The surface covered by the binder was a mostly helical patch on an HTH LysR-type domain-containing protein from Pedobacter quisquiliarum. It offered a phenylalanine and two tyrosines, one of them in a loop, together with the charged side chains of arginine, lysine and several glutamates. The binder was a nanobody of 123 residues.

Target sequence: MPPIKSITLNIHQLEHIIALDRFKNLSKAAEYCYVAEATLNTTIKKLEVQLGIVLFTRVQKHVYTTDAGAEIIVEAKKIVEQSEVLVATAKKIKSNLTAQAKVLADQTLV

Starting nanobody: QVQLVESGGGLVQAGGSLRLSCAASGFSGSIDGMGWYRQAPGKEREFVAAIRLKSGSTYYADSVKGRFTISRDNAKNTVYLQMNSLKPEDTAVYYCAVRAFPPGSETDFELYWGQGTQVTVSS

Computed backbone of the complex, before any changes:
């Protein structure tokens, strides 16, 4: 029985596959992601093993996204976008809490 | 015309703090990200921290995680690097870096560099 935590995803792994699909070039994608090329390649290989799916192939020097890879990347983009919404929502909530705390403090102080 | 104005470098004792700032102007394309690289004497320029402007996502080199914080001021198109718990090995010239896409390009980005500001951490 595989443990529920055997597939551990993080946002940076998703950003890496999105970038490789966008730039079709390992070196440029790695530069965009602020990582060494070897790190990008290792991260992507690890994700492919975790998912059990080949996301990219290389023909000569060119990187191609597989059909399965394209489907996964559609979902990865949604996840990354929602993580940005989560952060924006948290900032809005924090701003409201700070404003409410100031109003309460002003009401209790002269 | 493109300008990067850096400030905030200086001399500080180990364990101390500094805050760097970088203001960017004159970009005709879209700025994707801003960040900091550093170069110690005799070493290659290395990545320190970056923030992607649209998402607010931050990125840090392992050597500075937990000690350095990158942030931005949306009103001024300015990024800051708060450097805490400074060590002598943080001594370097710190360069502001801006990544931007030229108008009409989604796959070709360019990296723009500031003049650099010296940070010296004494023991």
């Amino acid at each position: 029985m595989p443990p529920i935590k055997s597939i551990t995803l993080n946002i940076h792994q998703l950003e890496h596959i999105i970038a490789l699909d966008r730039f079709k070039n390992l070196s440029k994608a790695a530069e965009y992601c602020y990582v060494a090329e070897a790190t990008l390649n290792t991260t992507i290989k690890k994700l492919e093993v975790q998912l059990g799916i080949v996301l990219f192939t290389r023909v000569q020097k060119h990187v191609y996204t597989t059909d399965a890879g394209a489907e996964i990347i559609v979902e990865a983009k949604k996840i990354v976008e929602q993580s940005e919404v989560l952060v924006a929502t948290a900032k809005k909530i924090k701003s409201n809490l700070t404003a409410q705390a100031k109003v309460l403090a002003d009401q209790t102080l002269v | 015309q493109v300008q990067l104005v850096e400030s905030g470098g200086g001399l500080v004792q180990a364990g101390g703090s500094l805050r760097l700032s970088c203001a960017a102007s004159g970009f005709s394309g879209s700025i994707d990200g801003m960040g900091w690289y550093r170069q110690a004497p005799g070493k290659e320029r290395e990545f320190v921290a970056a923030i992607r402007l649209k998402s607010g996502s931050t990125y840090y080199a392992d050597s500075v995680k937990g000690r350095f914080t990158i942030s931005r001021d949306n009103a001024k198109n300015t990024v800051y690097l708060q450097m805490n718990s400074l060590k002598p090995e943080d001594t370097a010239v710190y360069y502001c870096a801006v990544r931007a896409f030229p108008p009409g390009s989604e796959t070709d980005f360019e990296l723009y560099w500031g003049q650099g500001t010296q940070v010296t951490v004494s023991s």

Residues are numbered sequentially along each chain, without an antibody numbering scheme. All structures and changes in binding came from computation, and none was measured.

At the start, the nanobody's CDR3 lay over target R22, F23, K28, E31, Y32 and Y34. CDR1 met target Y32, CDR2 reached target H12, E15, Y32, Y34 and E84, and the framework also touched target Y34. Each design added one mutation to the baseline, meaning the best sequence found up to that point.

## Design 1: D108N

Under D108N, the predicted interface became neither stronger nor weaker. In CDR3, D108 had formed a salt bridge with target K28. The uncharged asparagine made a hydrogen bond to the same lysine, and binder L111 gained contact with target E31. The negative charge seemed dispensable, but the starting sequence remained the baseline.

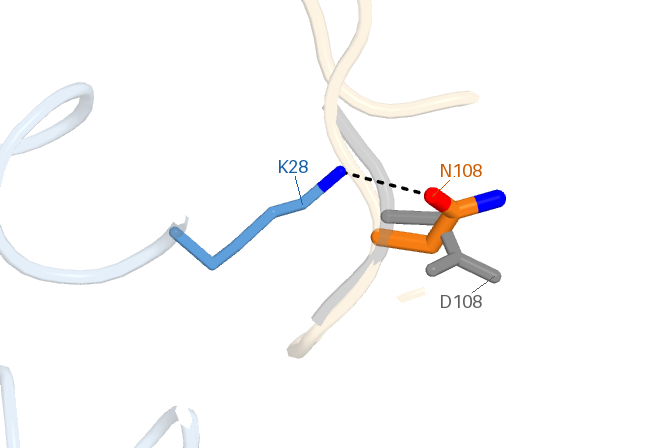
D108N is shown with target K28, with the old side chain in gray, the new one in orange and the target in blue. The close-ups each come from a single predicted structure, whose polar contacts are dashed; the description keeps to bonds found in a majority of the models.

## Design 2: Y59D

The Y59D variant was predicted to bind more weakly than the baseline. The CDR2 tyrosine had rested against target H12 and Y34 and hydrogen-bonded to target E15. Aspartate kept only the Y34 contact, probably because it is short and its charge makes it a poor partner for glutamate. In CDR3, F109 and L111 gained contacts, while R99 lost its hydrogen bond to the backbone of target E31.

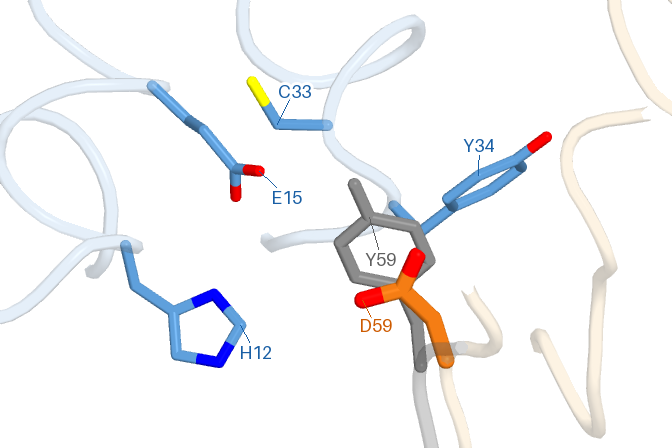
Y59D is shown with target H12, E15, C33 and Y34.

## Design 3: T107W

The computed effect of T107W was a reduction in binding. In CDR3, T107 had lain against target F23, with its backbone hydrogen-bonded to target K28. Tryptophan gave up both interactions and settled against target R22, suggesting that the large ring could not fit where threonine had been.

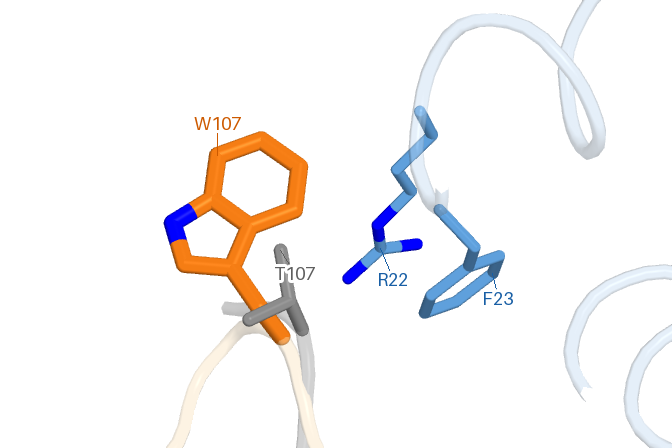
T107W appears beside target R22 and F23.

## Design 4: F101E

F101E produced weaker predicted binding. The CDR3 phenylalanine had nestled among target R22, F23 and Y32. Glutamate formed a salt bridge with R22 but left both aromatic rings, and binder R99 and T107 also lost contacts. The new charge pair apparently could not repay the loss of nonpolar packing.

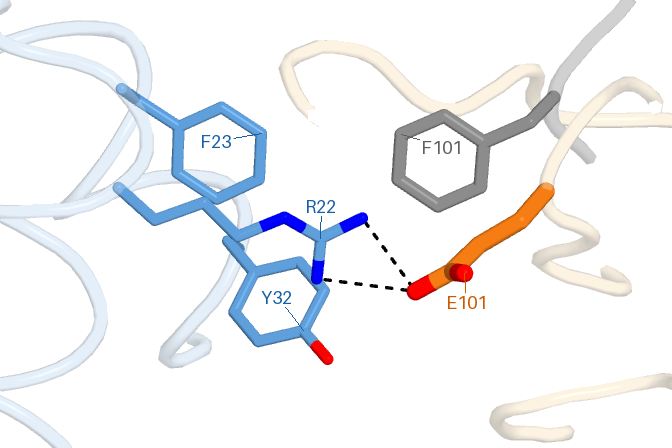
F101E is shown with target R22, F23 and Y32.

## Design 5: T58L

With T58L, modelled binding held steady. The CDR2 threonine had only grazed target H12, and leucine found no lasting contact with the target. The added hydrophobic surface seemed to have nothing to cover, and the mutation was not kept.

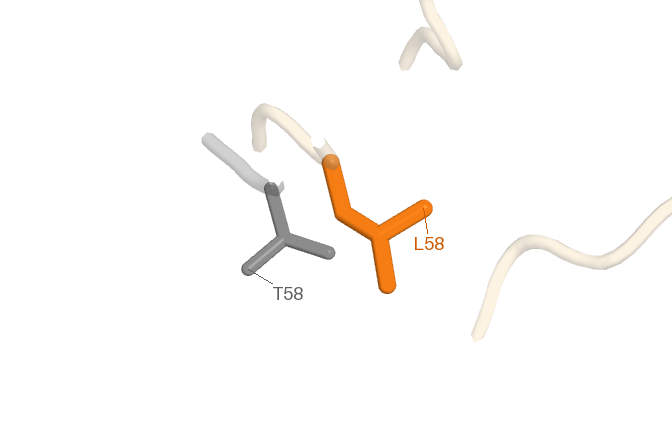
T58L is shown with no target residue near enough to draw.

## Design 6: F101Y

Under F101Y, the predicted interface became weaker. Tyrosine hydrogen-bonded to target R22 but did not reproduce the packing of phenylalanine against target R22, F23 and Y32. The two side chains differ only by a hydroxyl, so its bulk or its need for a polar partner may have unseated the ring.

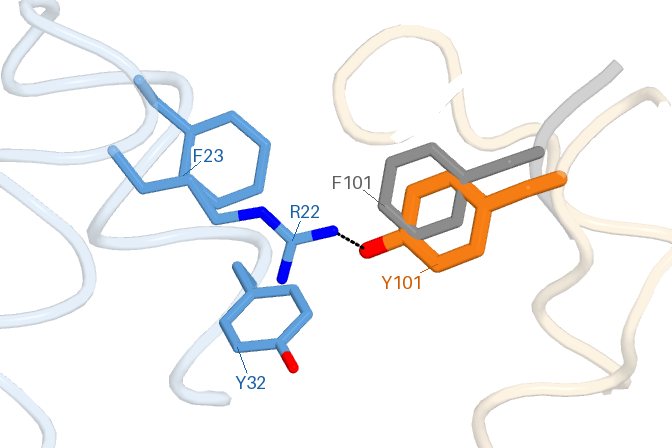
F101Y appears beside target R22, F23 and Y32.

## Design 7: S57G

The S57G variant and the baseline were predicted to bind about equally. In CDR2, S57 had just brushed target E15, and glycine made no consistent contact. The serine side chain appeared to contribute little, and the baseline was unchanged.

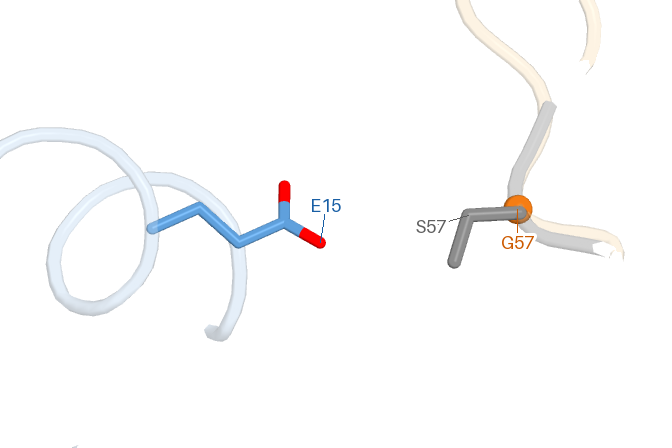
S57G is shown with target E15.

## Design 8: Y59G

The effect of Y59G was a large reduction in predicted binding. Glycine removed the side chain that had joined CDR2 to target H12, E15 and Y34, and the nanobody could no longer be placed reliably on the target. Lost packing and a more flexible backbone were plausible causes, although there was no dependable structure in which to examine them.

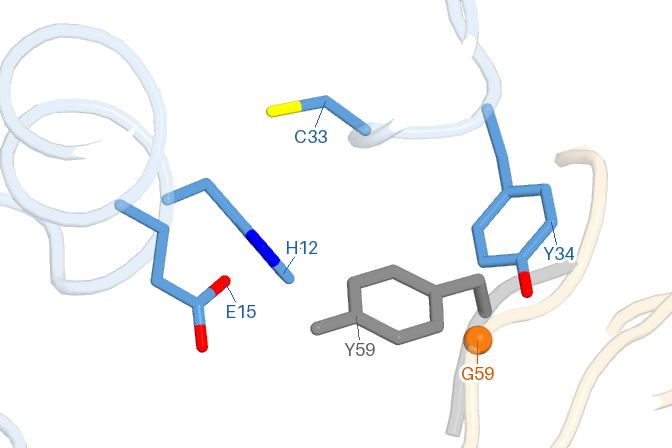
Y59G is shown with target H12, E15, C33 and Y34.

## Design 9: A50V

A50V produced weaker binding in the model. Alanine and valine at this CDR2 position both touched target Y34, so the contacts did not explain the loss. One possibility was that the branched valine crowded a space suited to a methyl group.

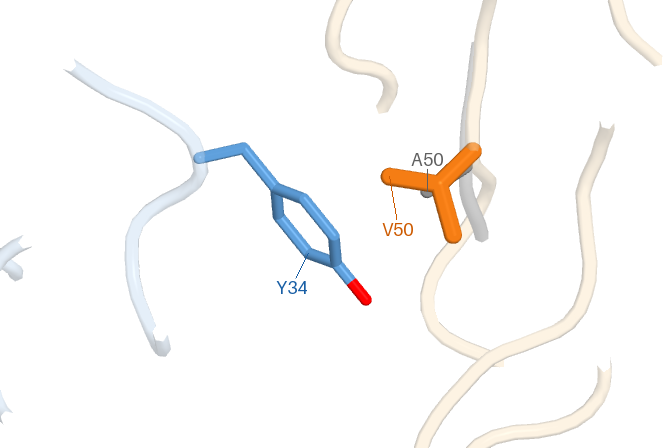
A50V appears beside target Y34.

## Design 10: Y59I

With Y59I, predicted binding deteriorated. Isoleucine stayed against target Y34 but lost target H12 and the hydrogen bond to target E15, while binder R99 and T107 also lost contacts. Taken with the aspartate and glycine results, this suggested that the position needed tyrosine's combination of a broad ring and a polar tip.

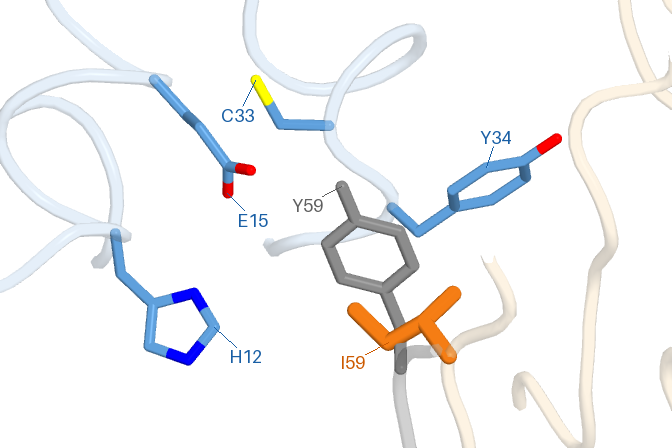
Y59I is shown with target H12, E15, C33 and Y34.

## Design 11: F101P

Under F101P, the computed interface became far weaker. Phenylalanine had contacted target R22, F23 and Y32, whereas the proline variant had no trustworthy bound arrangement. Proline both removes the aromatic ring and constrains the backbone, so it may have disturbed the shape of CDR3 as well as its packing.

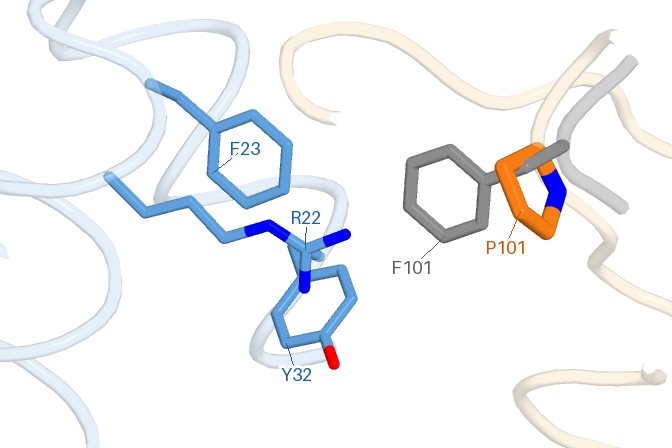
F101P is shown with target R22, F23 and Y32.

## Design 12: D32M

The D32M variant was predicted to bind less tightly than the baseline. Binder D32, in CDR1, had touched target Y32 and hydrogen-bonded to it. Methionine kept the contact without the bond. Binder R99 also lost its bond to the backbone of that tyrosine, F101 lost its packing against it, and binder T107 parted from target F23. The aspartate may therefore have helped position target Y32 for CDR3.

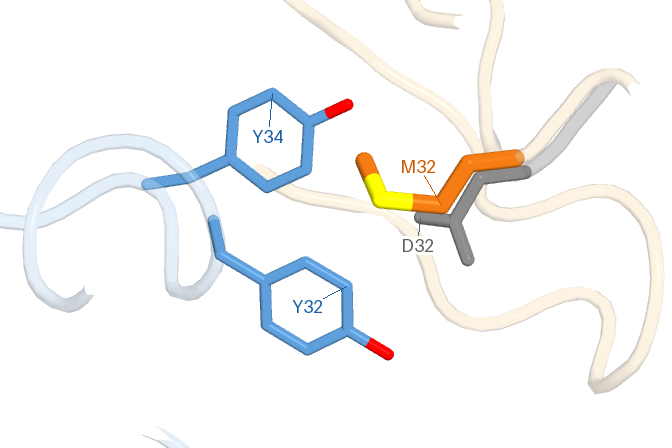
Binder mutation D32M appears beside target Y32 and Y34.

## Design 13: F101V

Judged against the baseline, F101V reduced predicted binding. Valine scarcely reached target R22 and missed target F23 and Y32, and binder R99 and T107 again lost contacts. Hydrophobic character alone seemed insufficient without the length and flat face of phenylalanine.

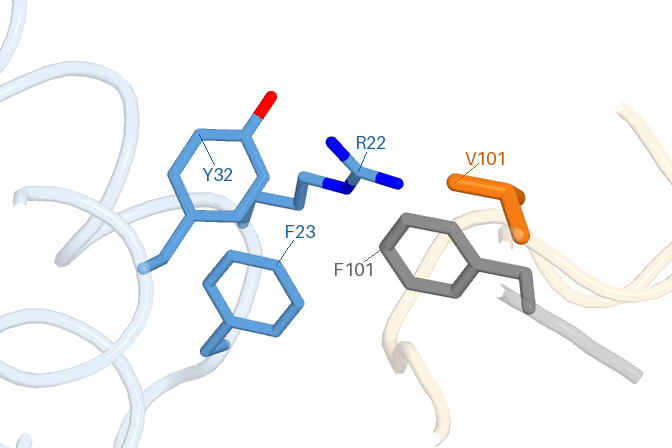
F101V is shown with target R22, F23 and Y32.

## Design 14: D108E

D108E left computed binding essentially unaltered and was not carried forward. The longer glutamate preserved the salt bridge with target K28, consistent with the tolerance seen for asparagine. Binder T107 lost its contact with target F23 at no evident cost, so that loss alone was unlikely to explain the earlier declines.

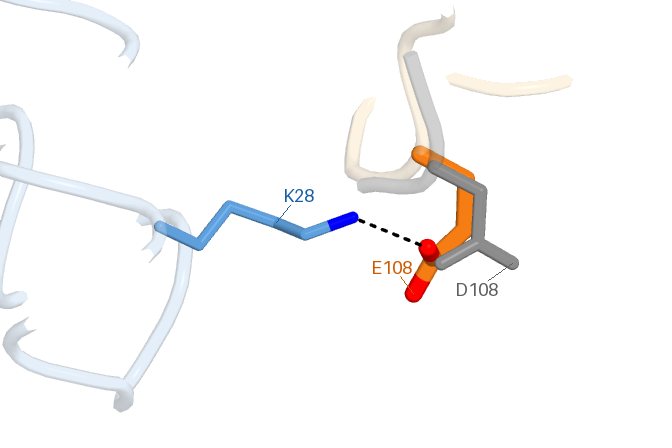
D108E appears beside target K28.

## Design 15: A50M

With A50M, modelled binding deteriorated. Methionine met target Y34 just as alanine had, and again the contacts offered no explanation. Since both a flexible side chain and a branched one had fared worse, size seemed the likeliest difficulty.

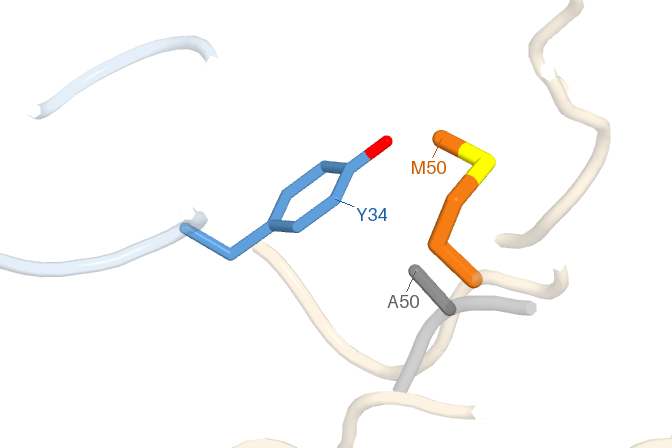
A50M is shown with target Y34.

## Design 16: S57R

Under S57R, the predicted interface became stronger. Where serine had hardly reached target E15, arginine lay against it, formed salt bridges with target E15 and E84, and hydrogen-bonded to target S83. Its length and positive charge probably let it engage an acidic patch that neither serine nor glycine could use. A position that tolerated the removal of its side chain thus still had something to offer. The S57R variant became the baseline.

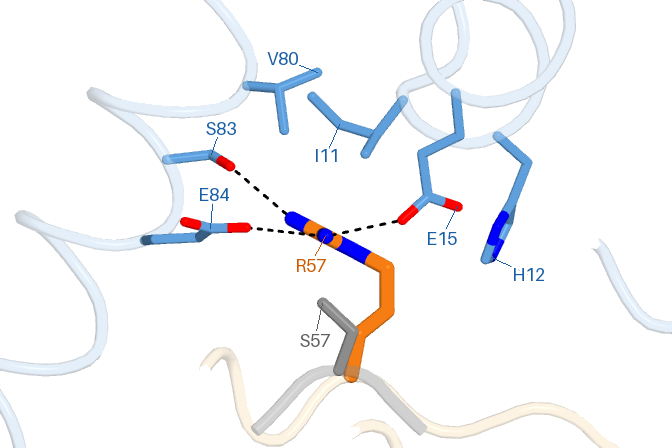
S57R is shown with target I11, H12, E15, V80, S83 and E84.

## Design 17: A50L

The A50L variant was predicted to bind far more weakly than the S57R baseline. Leucine retained alanine's contact with target Y34, but binder R52 and R99 lost their hydrogen bonds to the backbone of target Y32 and E31, respectively. The extra bulk may have pushed this stretch of the target away, in keeping with the valine and methionine results.

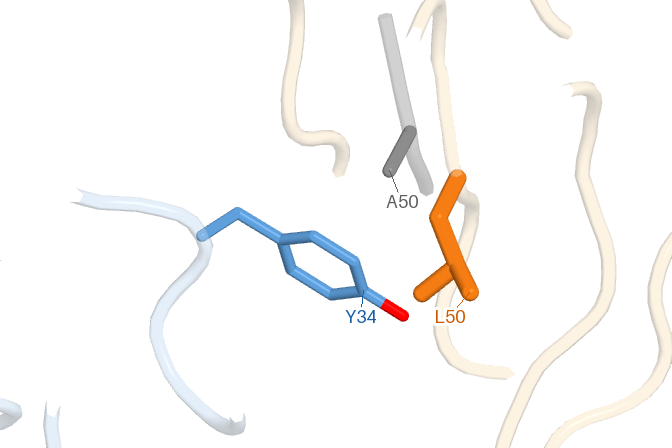
A50L appears beside target Y34.

## Design 18: R99I

The computed effect of R99I was an improvement in binding. In the baseline, this CDR3 arginine had lain against target Y32 and Y34 and hydrogen-bonded to the backbone of target E31. Isoleucine kept both tyrosine contacts and gave up the bond. Binder L111 gained contact with target E31, while binder R52 lost a hydrogen bond to target Y32.

A compact nonpolar side chain may have suited the two rings better because, unlike arginine, it has no charge to withdraw from water. R99I joined S57R in the baseline.

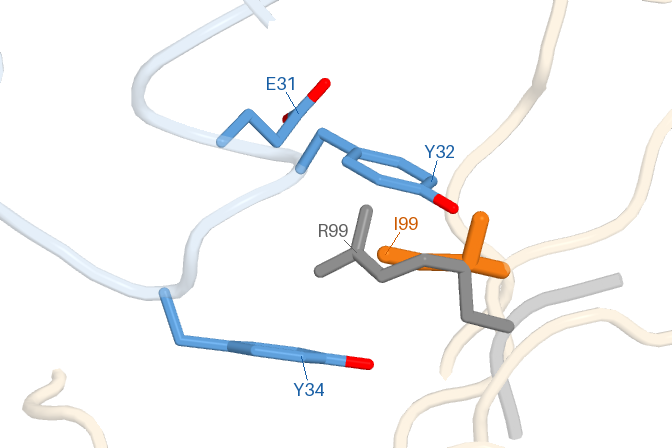
R99I is shown with target E31, Y32 and Y34.

## Design 19: G33L

G33L produced much weaker predicted binding than the S57R+R99I baseline. The CDR1 glycine had only skimmed target Y34. Leucine made fuller contact with that ring, and binder R52 regained its hydrogen bond to target Y32, so the contacts did not account for the decline. Leucine may have crowded the site or strained a backbone conformation that glycine adopts easily. The mutation was not kept.

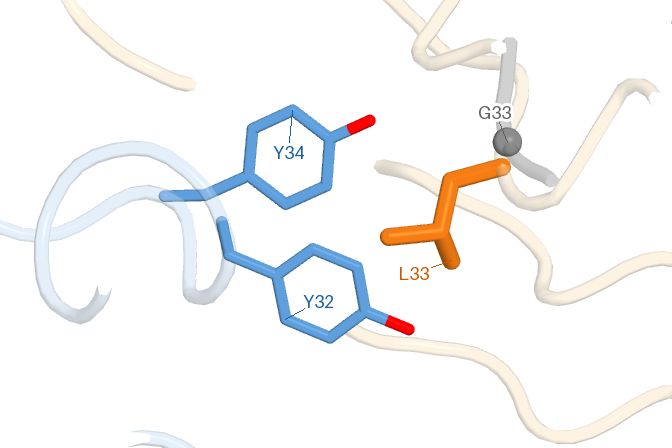
G33L appears beside target Y32 and Y34.

## The final design

The best design overall was S57R+R99I. It was predicted to bind far better than the starting nanobody, and its interface was modelled with confidence.

Final sequence: QVQLVESGGGLVQAGGSLRLSCAASGFSGSIDGMGWYRQAPGKEREFVAAIRLKSGRTYYADSVKGRFTISRDNAKNTVYLQMNSLKPEDTAVYYCAVIAFPPGSETDFELYWGQGTQVTVSS

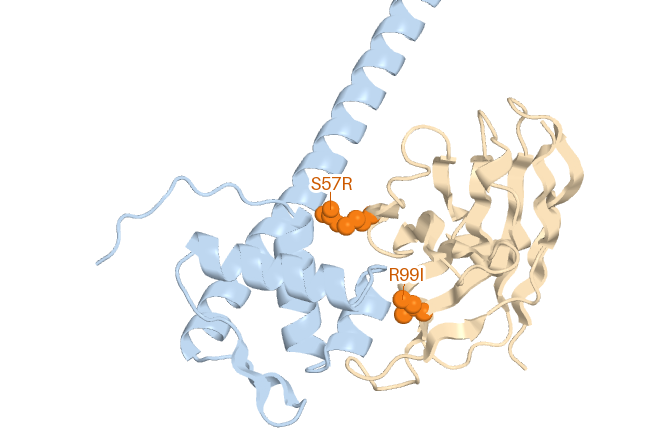
The whole final complex is shown with the target in pale blue, the binder in pale orange and the side chains changed by S57R+R99I as orange spheres.

The predictions favored a binder that fitted closely around the target's aromatic residues. Binder F101 and F109 covered target F23 and Y32, while binder I99 spanned target Y32 and Y34. Binder A50 and Y59, with framework residues Y37 and F47, also surrounded target Y34. Phenylalanine was preferred to every alternative tried at binder position 101, and isoleucine to arginine at 99. Binder Y37, F47 and F109 were never varied, so their importance rested on modelled contacts alone.

Around this core, the predictions favored polar side chains that reached specific partners: binder D32 for a hydrogen bond to target Y32, binder Y59 for one to target E15, and a long, positive arginine at binder position 57 for target E15, S83 and E84. Binder positions 58 and 108 tolerated the mutations tried.

The changes to avoid, according to the predictions, were enlarging binder G33 or A50 beside target Y34, placing tryptophan at binder position 107, removing the hydrogen-bonding group of binder D32, and replacing binder Y59 or F101, above all with glycine at 59 or proline at 101.